Engineer: The target is a terminase from a viral metagenome, possibly just one domain of it: MTYTKTFNPEKFAPIASVLEQLQALVPGEKLTISLKTKAEQTNLRWLVYDWLHHMGLKEVFRLRVEDLGLEIKRRIEPEFEINISSPIGKAHLDKLLKETITSSEPIEFLRSKKEAGKINAEEFGWLLGKYDKIMA

The starting design is a minibinder of 82 residues: SEEEAVRSLIEVIDRLQSSGESLKEKAREFYAALKASAGGSEAAASVLEYEGEEDFEEMIQNPEQFEVLLNNVRSKFEDYLQ

Where is the site?

Analyst: It spans the target's N-terminal stretch, from Met1 to Lys11, and helical residues from Lys38 to Lys58. Computation supplies every structure here and every verdict on binding; nothing is measured. The starting design, our first incumbent, has no reliable predicted placement on the target.

Engineer: What happens with Glu64 to Gly and Lys76 to Leu, both in the binder's fifth helix?

Analyst: Predicted binding is weaker. Neither design docks convincingly, so contacts cannot explain it. Glycine tends to destabilize helices, but its effect is not separated from the leucine's.

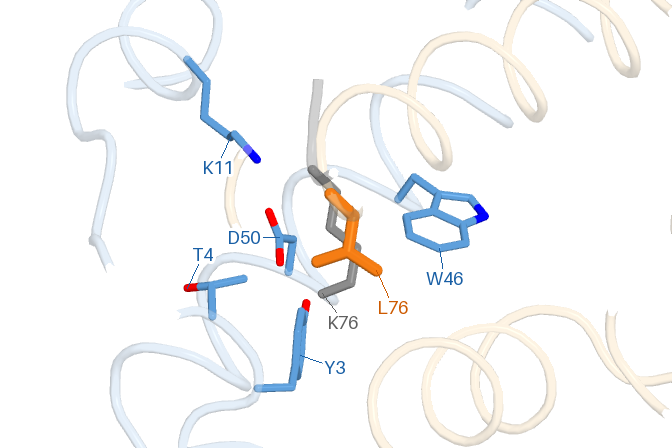
Lys76 to Leu near target Tyr3, Trp46 and Asp50, with the old side chain gray, the new one orange and target residues blue. Only one of the repeated predictions is pictured each time, with dashes for its possible hydrogen bonds; the text goes by what most predictions agree on, which may be fewer bonds.

Engineer: And Glu42 to Phe and Glu51 to Gln in the binder's loops, with Gln61 to Leu in its fourth helix?

Analyst: This mutant is less likely to bind, by the model. It sheds two negative charges and adds hydrophobic surface, but its placement stays uncertain, leaving no contacts to interpret.

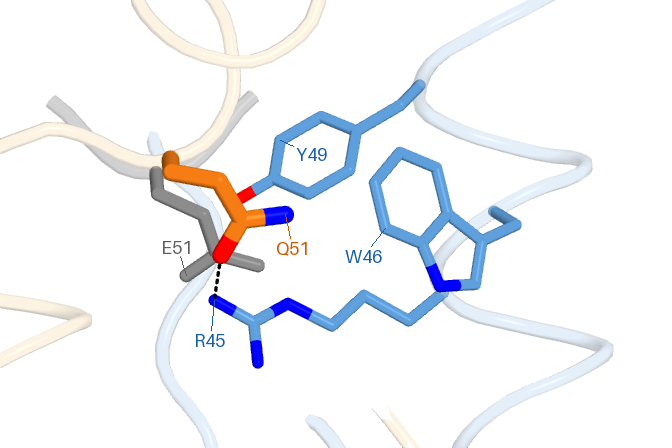
Glu51 to Gln near target Arg45, Trp46 and Tyr49, with the old binder laid onto the new pose.

Engineer: What about Asn62 to His, just before the fifth helix, plus Leu69 to Phe and Asn72 to Ser within it?

Analyst: Together they are predicted to weaken binding. Again no dependable complex emerges to show why, so the starting design remains the incumbent.

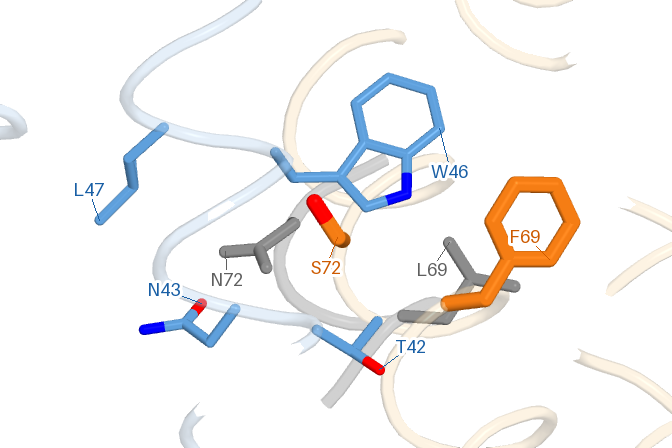
Asn72 to Ser and Leu69 to Phe near target Thr42, Asn43, Trp46 and Leu47.

Engineer: How do Lys76 to His and Tyr80 to Phe fare, near the end of that helix?

Analyst: They bring a large predicted gain, and a well-defined complex appears. Binder His76 hydrogen-bonds to target Lys5 and lies against both Lys5 and Trp46. Binder Phe80 rests on target Tyr3, Thr4 and Lys5. Replacing the lysine plausibly removes repulsion from target Lys5, while dropping the tyrosine's hydroxyl may ease burial of the ring. Neither substitution can claim the credit alone, and both enter the new incumbent.

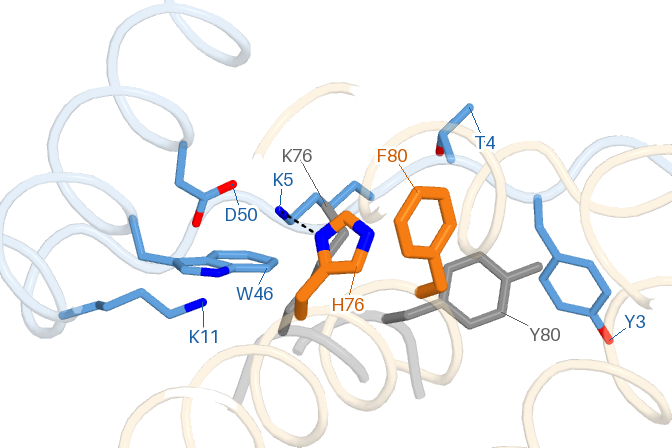
Lys76 to His and Tyr80 to Phe beside target Tyr3, Thr4, Lys5 and Trp46.

Engineer: Take Glu3 to Ala in the first helix, with Asn72 to Leu and Asp79 to Ile in the fifth.

Analyst: Predicted binding is far weaker, and the model can no longer place the binder. In the incumbent, Glu3 hydrogen-bonds to target Tyr3, and Asn72 to target Asn43. Binder Asp79 forms a salt bridge with target Lys11 and hydrogen bonds with Thr6. Nonpolar side chains cannot supply such polar contacts, though which loss matters most is unresolved.

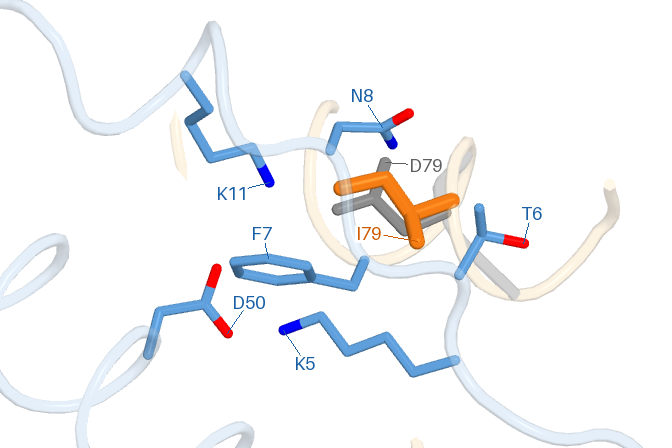
Asp79 to Ile near target Lys5, Thr6 and Lys11, with the mutant laid onto the earlier pose.

Engineer: What of Asn72 to Val, with Gln82 to Thr at the binder's C-terminus?

Analyst: That pair is a large predicted loss. Binder Val72 touches target Asn43 and Trp46 but cannot keep the hydrogen bond to Asn43. Binder Thr82 gains a backbone hydrogen bond with target Thr6, which the glutamine only grazed. Elsewhere, binder Glu49 loses its salt bridge to target Lys58, and His76 switches its hydrogen bond from target Lys5 to Asp50. The asparagine may help hold the interface in register, although its substitution is not isolated.

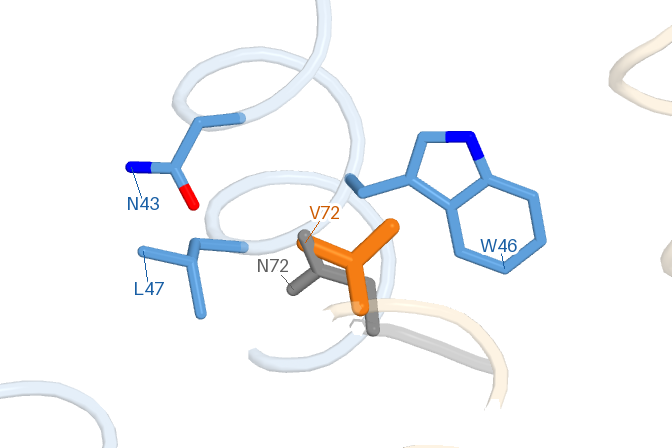
Asn72 to Val beside target Asn43, Trp46 and Leu47.

Engineer: And Val73 to Ala alone, in the same helix?

Analyst: It is predicted to weaken binding sharply. The binder's valine sits against target Trp46, which alanine scarcely reaches. New contacts with target Lys38 and Ala39 do not compensate, suggesting that close nonpolar cover of the tryptophan matters.

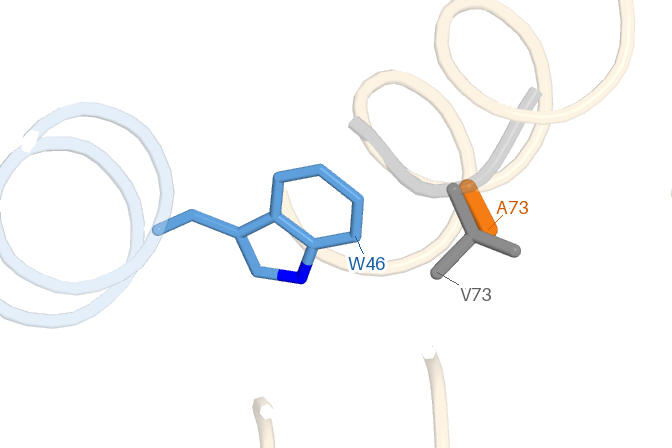
Val73 to Ala next to target Trp46.

Engineer: In the third helix, what do Val47 to Trp and Tyr50 to Arg do?

Analyst: The mutant is much less likely to bind, by the model, and has no settled placement. Binder Val47 had touched target Trp46, while Tyr50 lay against target Trp46, Tyr49 and Asp50 and made a backbone hydrogen bond with Arg45. Tryptophan may crowd the valine's space, and arginine gives up an aromatic ring. Either could be responsible.

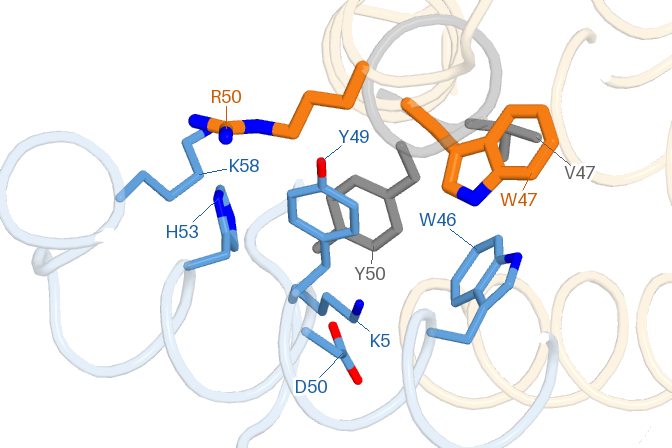
Val47 to Trp and Tyr50 to Arg near target Trp46, Tyr49 and Asp50, overlaid on the earlier pose.

Engineer: What does the model make of His76 to Met?

Analyst: Predicted binding is much weaker. Methionine reaches target Tyr3 and Trp46 but loses both the hydrogen bond and the packing with Lys5. Binder Asp79 also loses a hydrogen bond with target Thr6, and Phe80 leaves target Thr4. The histidine's compact polar ring seems to help secure the target's N-terminal stretch.

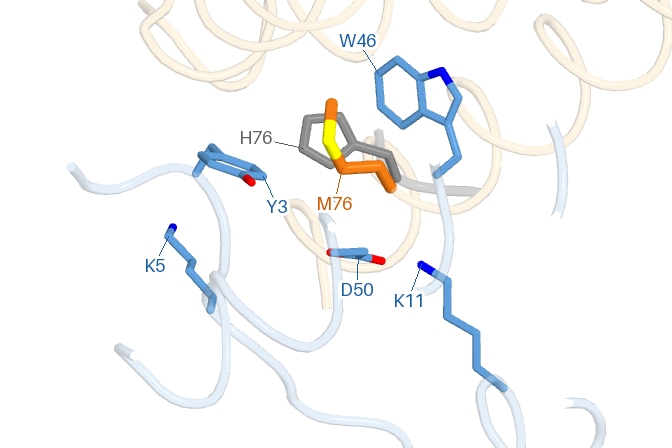
His76 to Met among target Tyr3, Lys5, Trp46 and Asp50.

Engineer: And Val47 to Tyr by itself?

Analyst: The result is a large predicted loss, with no trustworthy complex. One large ring here is enough to disrupt the model. As with tryptophan, the likely reason is that the space beside target Trp46 suits something smaller.

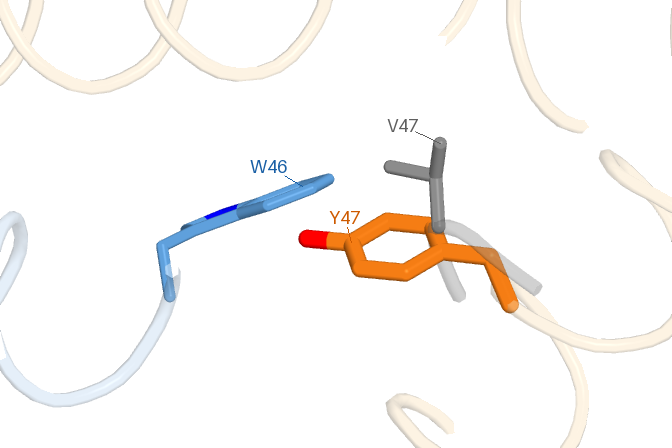
Val47 to Tyr near target Trp46, overlaid on the earlier pose.

Engineer: How about Glu51 to Phe, in the loop after the third helix?

Analyst: This substitution is predicted to strengthen binding greatly. The glutamate formed a salt bridge with target Arg45, whereas phenylalanine nestles against target Thr42, Arg45 and Trp46. Binder Tyr50 also gains a hydrogen bond to target His53, and Leu69 meets target Thr42. Burying a ring against the tryptophan and arginine probably outweighs the lost charge pair. The earlier mutant with glutamine here removed the charge without supplying a ring. Phe51 joins the incumbent.

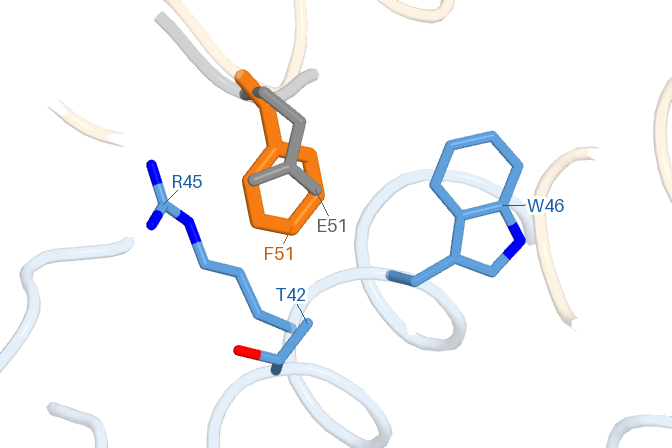
Glu51 to Phe beside target Thr42, Arg45 and Trp46.

Engineer: Consider Glu2 to Phe, Glu49 to Gln and Asp79 to Gln, in the first, third and fifth helices.

Analyst: By the model, that mutant is far less likely to bind, and its docking becomes unreliable. Binder Glu2 had no lasting target contact, but Glu49 paired with target Lys58 and Asp79 with target Lys11. Neutral glutamine cannot form those salt bridges, a plausible cause, though the three effects are entangled.

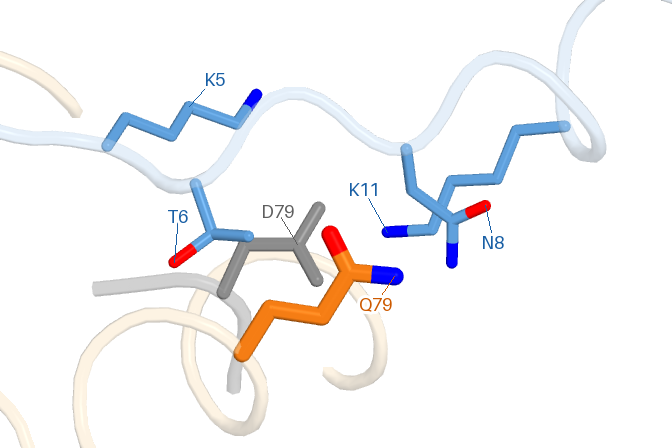
Asp79 to Gln near target Lys5, Thr6, Asn8 and Lys11, overlaid on the earlier pose.

Engineer: What if the only substitution is Asp79 to Glu?

Analyst: Predicted binding is essentially unchanged. Glutamate keeps the links to target Lys11 and Thr6, adding a salt bridge with Lys5 and a hydrogen bond with Asn8. However, it lies near the like-charged target Asp50, and binder Ser75 loses its hydrogen bonds to target Lys11. These changes may cancel, with negative charge mattering more than length. The incumbent keeps Asp79.

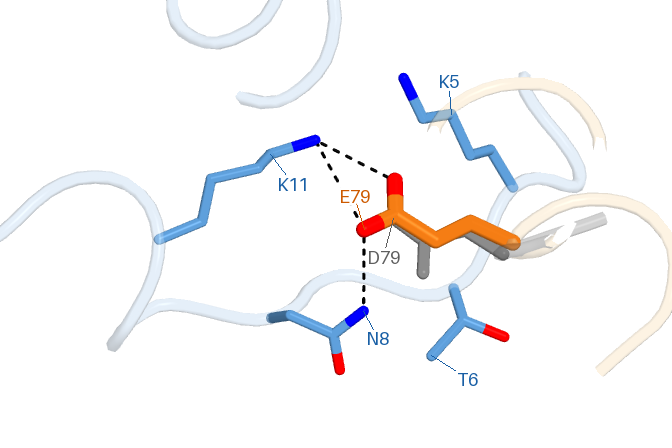
Asp79 to Glu beside target Lys5, Thr6, Asn8 and Lys11.

Engineer: And Glu42 to Ser and Ala43 to Pro, where the third helix begins, with Glu78 to Leu in the fifth?

Analyst: Predicted binding is stronger. Binder Ser42 only brushes target Tyr3, which the glutamate lay against, but Pro43 now packs there, where alanine had no steady contact. Binder Ser46 gains a hydrogen bond to that tyrosine, His76 touches it too, and Ser41 bonds to the backbone of target Met1. A few contacts disappear, including that of binder Tyr50 with target His53. Position 78 stays clear of the target. Proline often suits a helix's first turn and may help seat Tyr3, but the gain belongs to the trio, and all are carried forward.

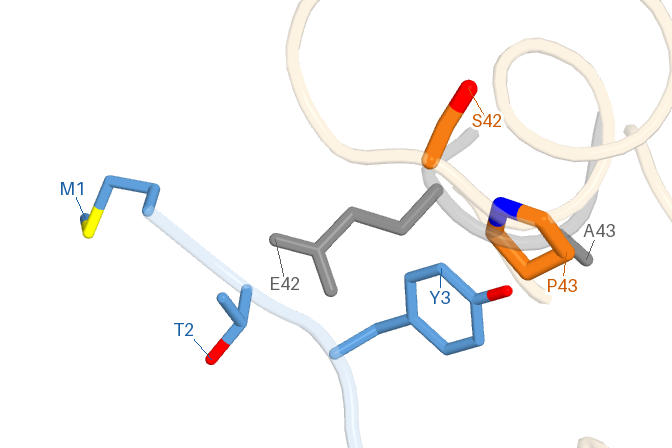
Glu42 to Ser and Ala43 to Pro near target Met1, Thr2 and Tyr3.

Engineer: What about Val47 to Pro, Asp55 to Arg and Gln65 to Met, in the third, fourth and fifth helices?

Analyst: They are predicted to weaken binding severely, leaving no credible placement. Proline further into a helix may distort it near target Trp46. Arginine replaces binder Asp55's salt bridge to target Arg45 with possible repulsion. Methionine cannot reproduce binder Gln65's hydrogen bond to target Thr42. Any of these could contribute.

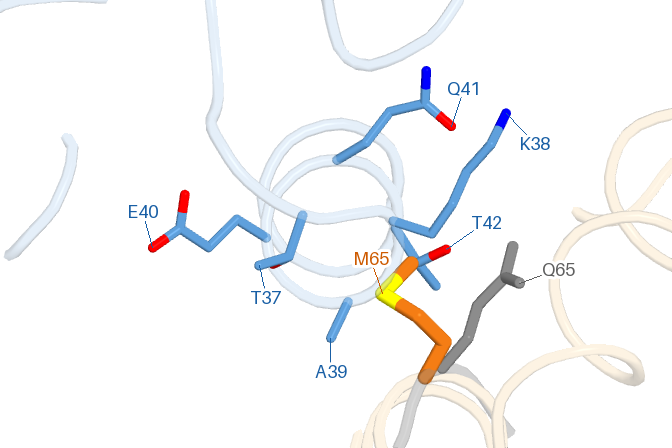
Gln65 to Met near target Lys38, Ala39 and Thr42, overlaid on the earlier pose.

Engineer: And Ser46 to Thr in the third helix, with His76 to Phe?

Analyst: That is a predicted loss. Binder Thr46 makes only faint contact with target Tyr3 and lacks the serine's hydrogen bond. Binder Phe76 preserves packing with target Tyr3, Lys5 and Trp46, but cannot hydrogen-bond to Lys5. The backbone pairing of binder Asp79 with target Thr6 also goes. This fits the methionine result in suggesting that packing alone is insufficient at position 76, though the threonine may share the blame.

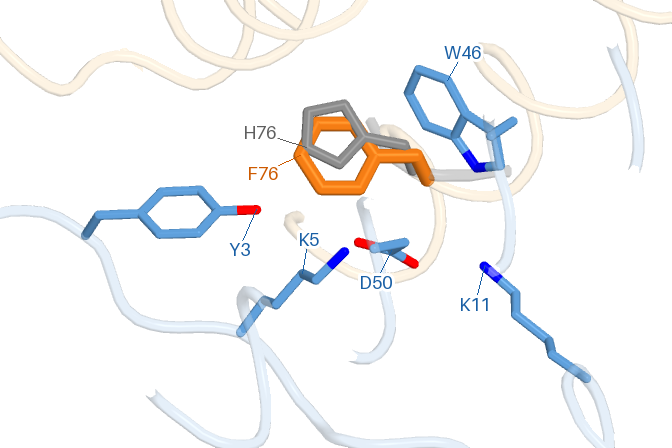
His76 to Phe among target Tyr3, Lys5, Trp46 and Asp50.

Engineer: Which design comes out best overall?

Analyst: The incumbent carrying Ser42, Pro43, Phe51, His76, Leu78 and Phe80. It has a confidently modelled interface and far stronger predicted binding than the start.

Its sequence is: SEEEAVRSLIEVIDRLQSSGESLKEKAREFYAALKASAGGSSPAASVLEYFGEEDFEEMIQNPEQFEVLLNNVRSHFLDFLQ

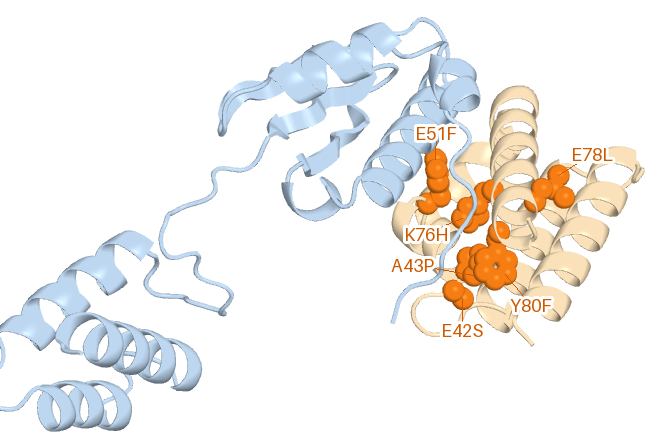
The final complex, with the target pale blue, the binder pale orange and side chains differing from the start as orange spheres.

Engineer: So what does this target want from a binder?

Analyst: The predictions favor close nonpolar packing around target Trp46: valines at binder positions 47 and 73, and aromatic rings at 50 and 51. Along the target's N-terminal stretch, they favor histidine at 76 to bond with Lys5, and an acid at 79 to meet Lys11. The best design also surrounds target Tyr3 with Pro43, Ser46 and Phe80, though their separate contributions are uncertain.

With similar caution, the predictions favor keeping binder Asn72 and Gln65 bonded to target Asn43 and Thr42, and binder Glu49, Asp55 and Glu58 paired with target Lys58, Arg45 and Lys38, respectively. They argue against large rings at 47, shrinking 73 and purely nonpolar side chains at 76, and, more tentatively, against removing the amide at 72 or the charge at 79.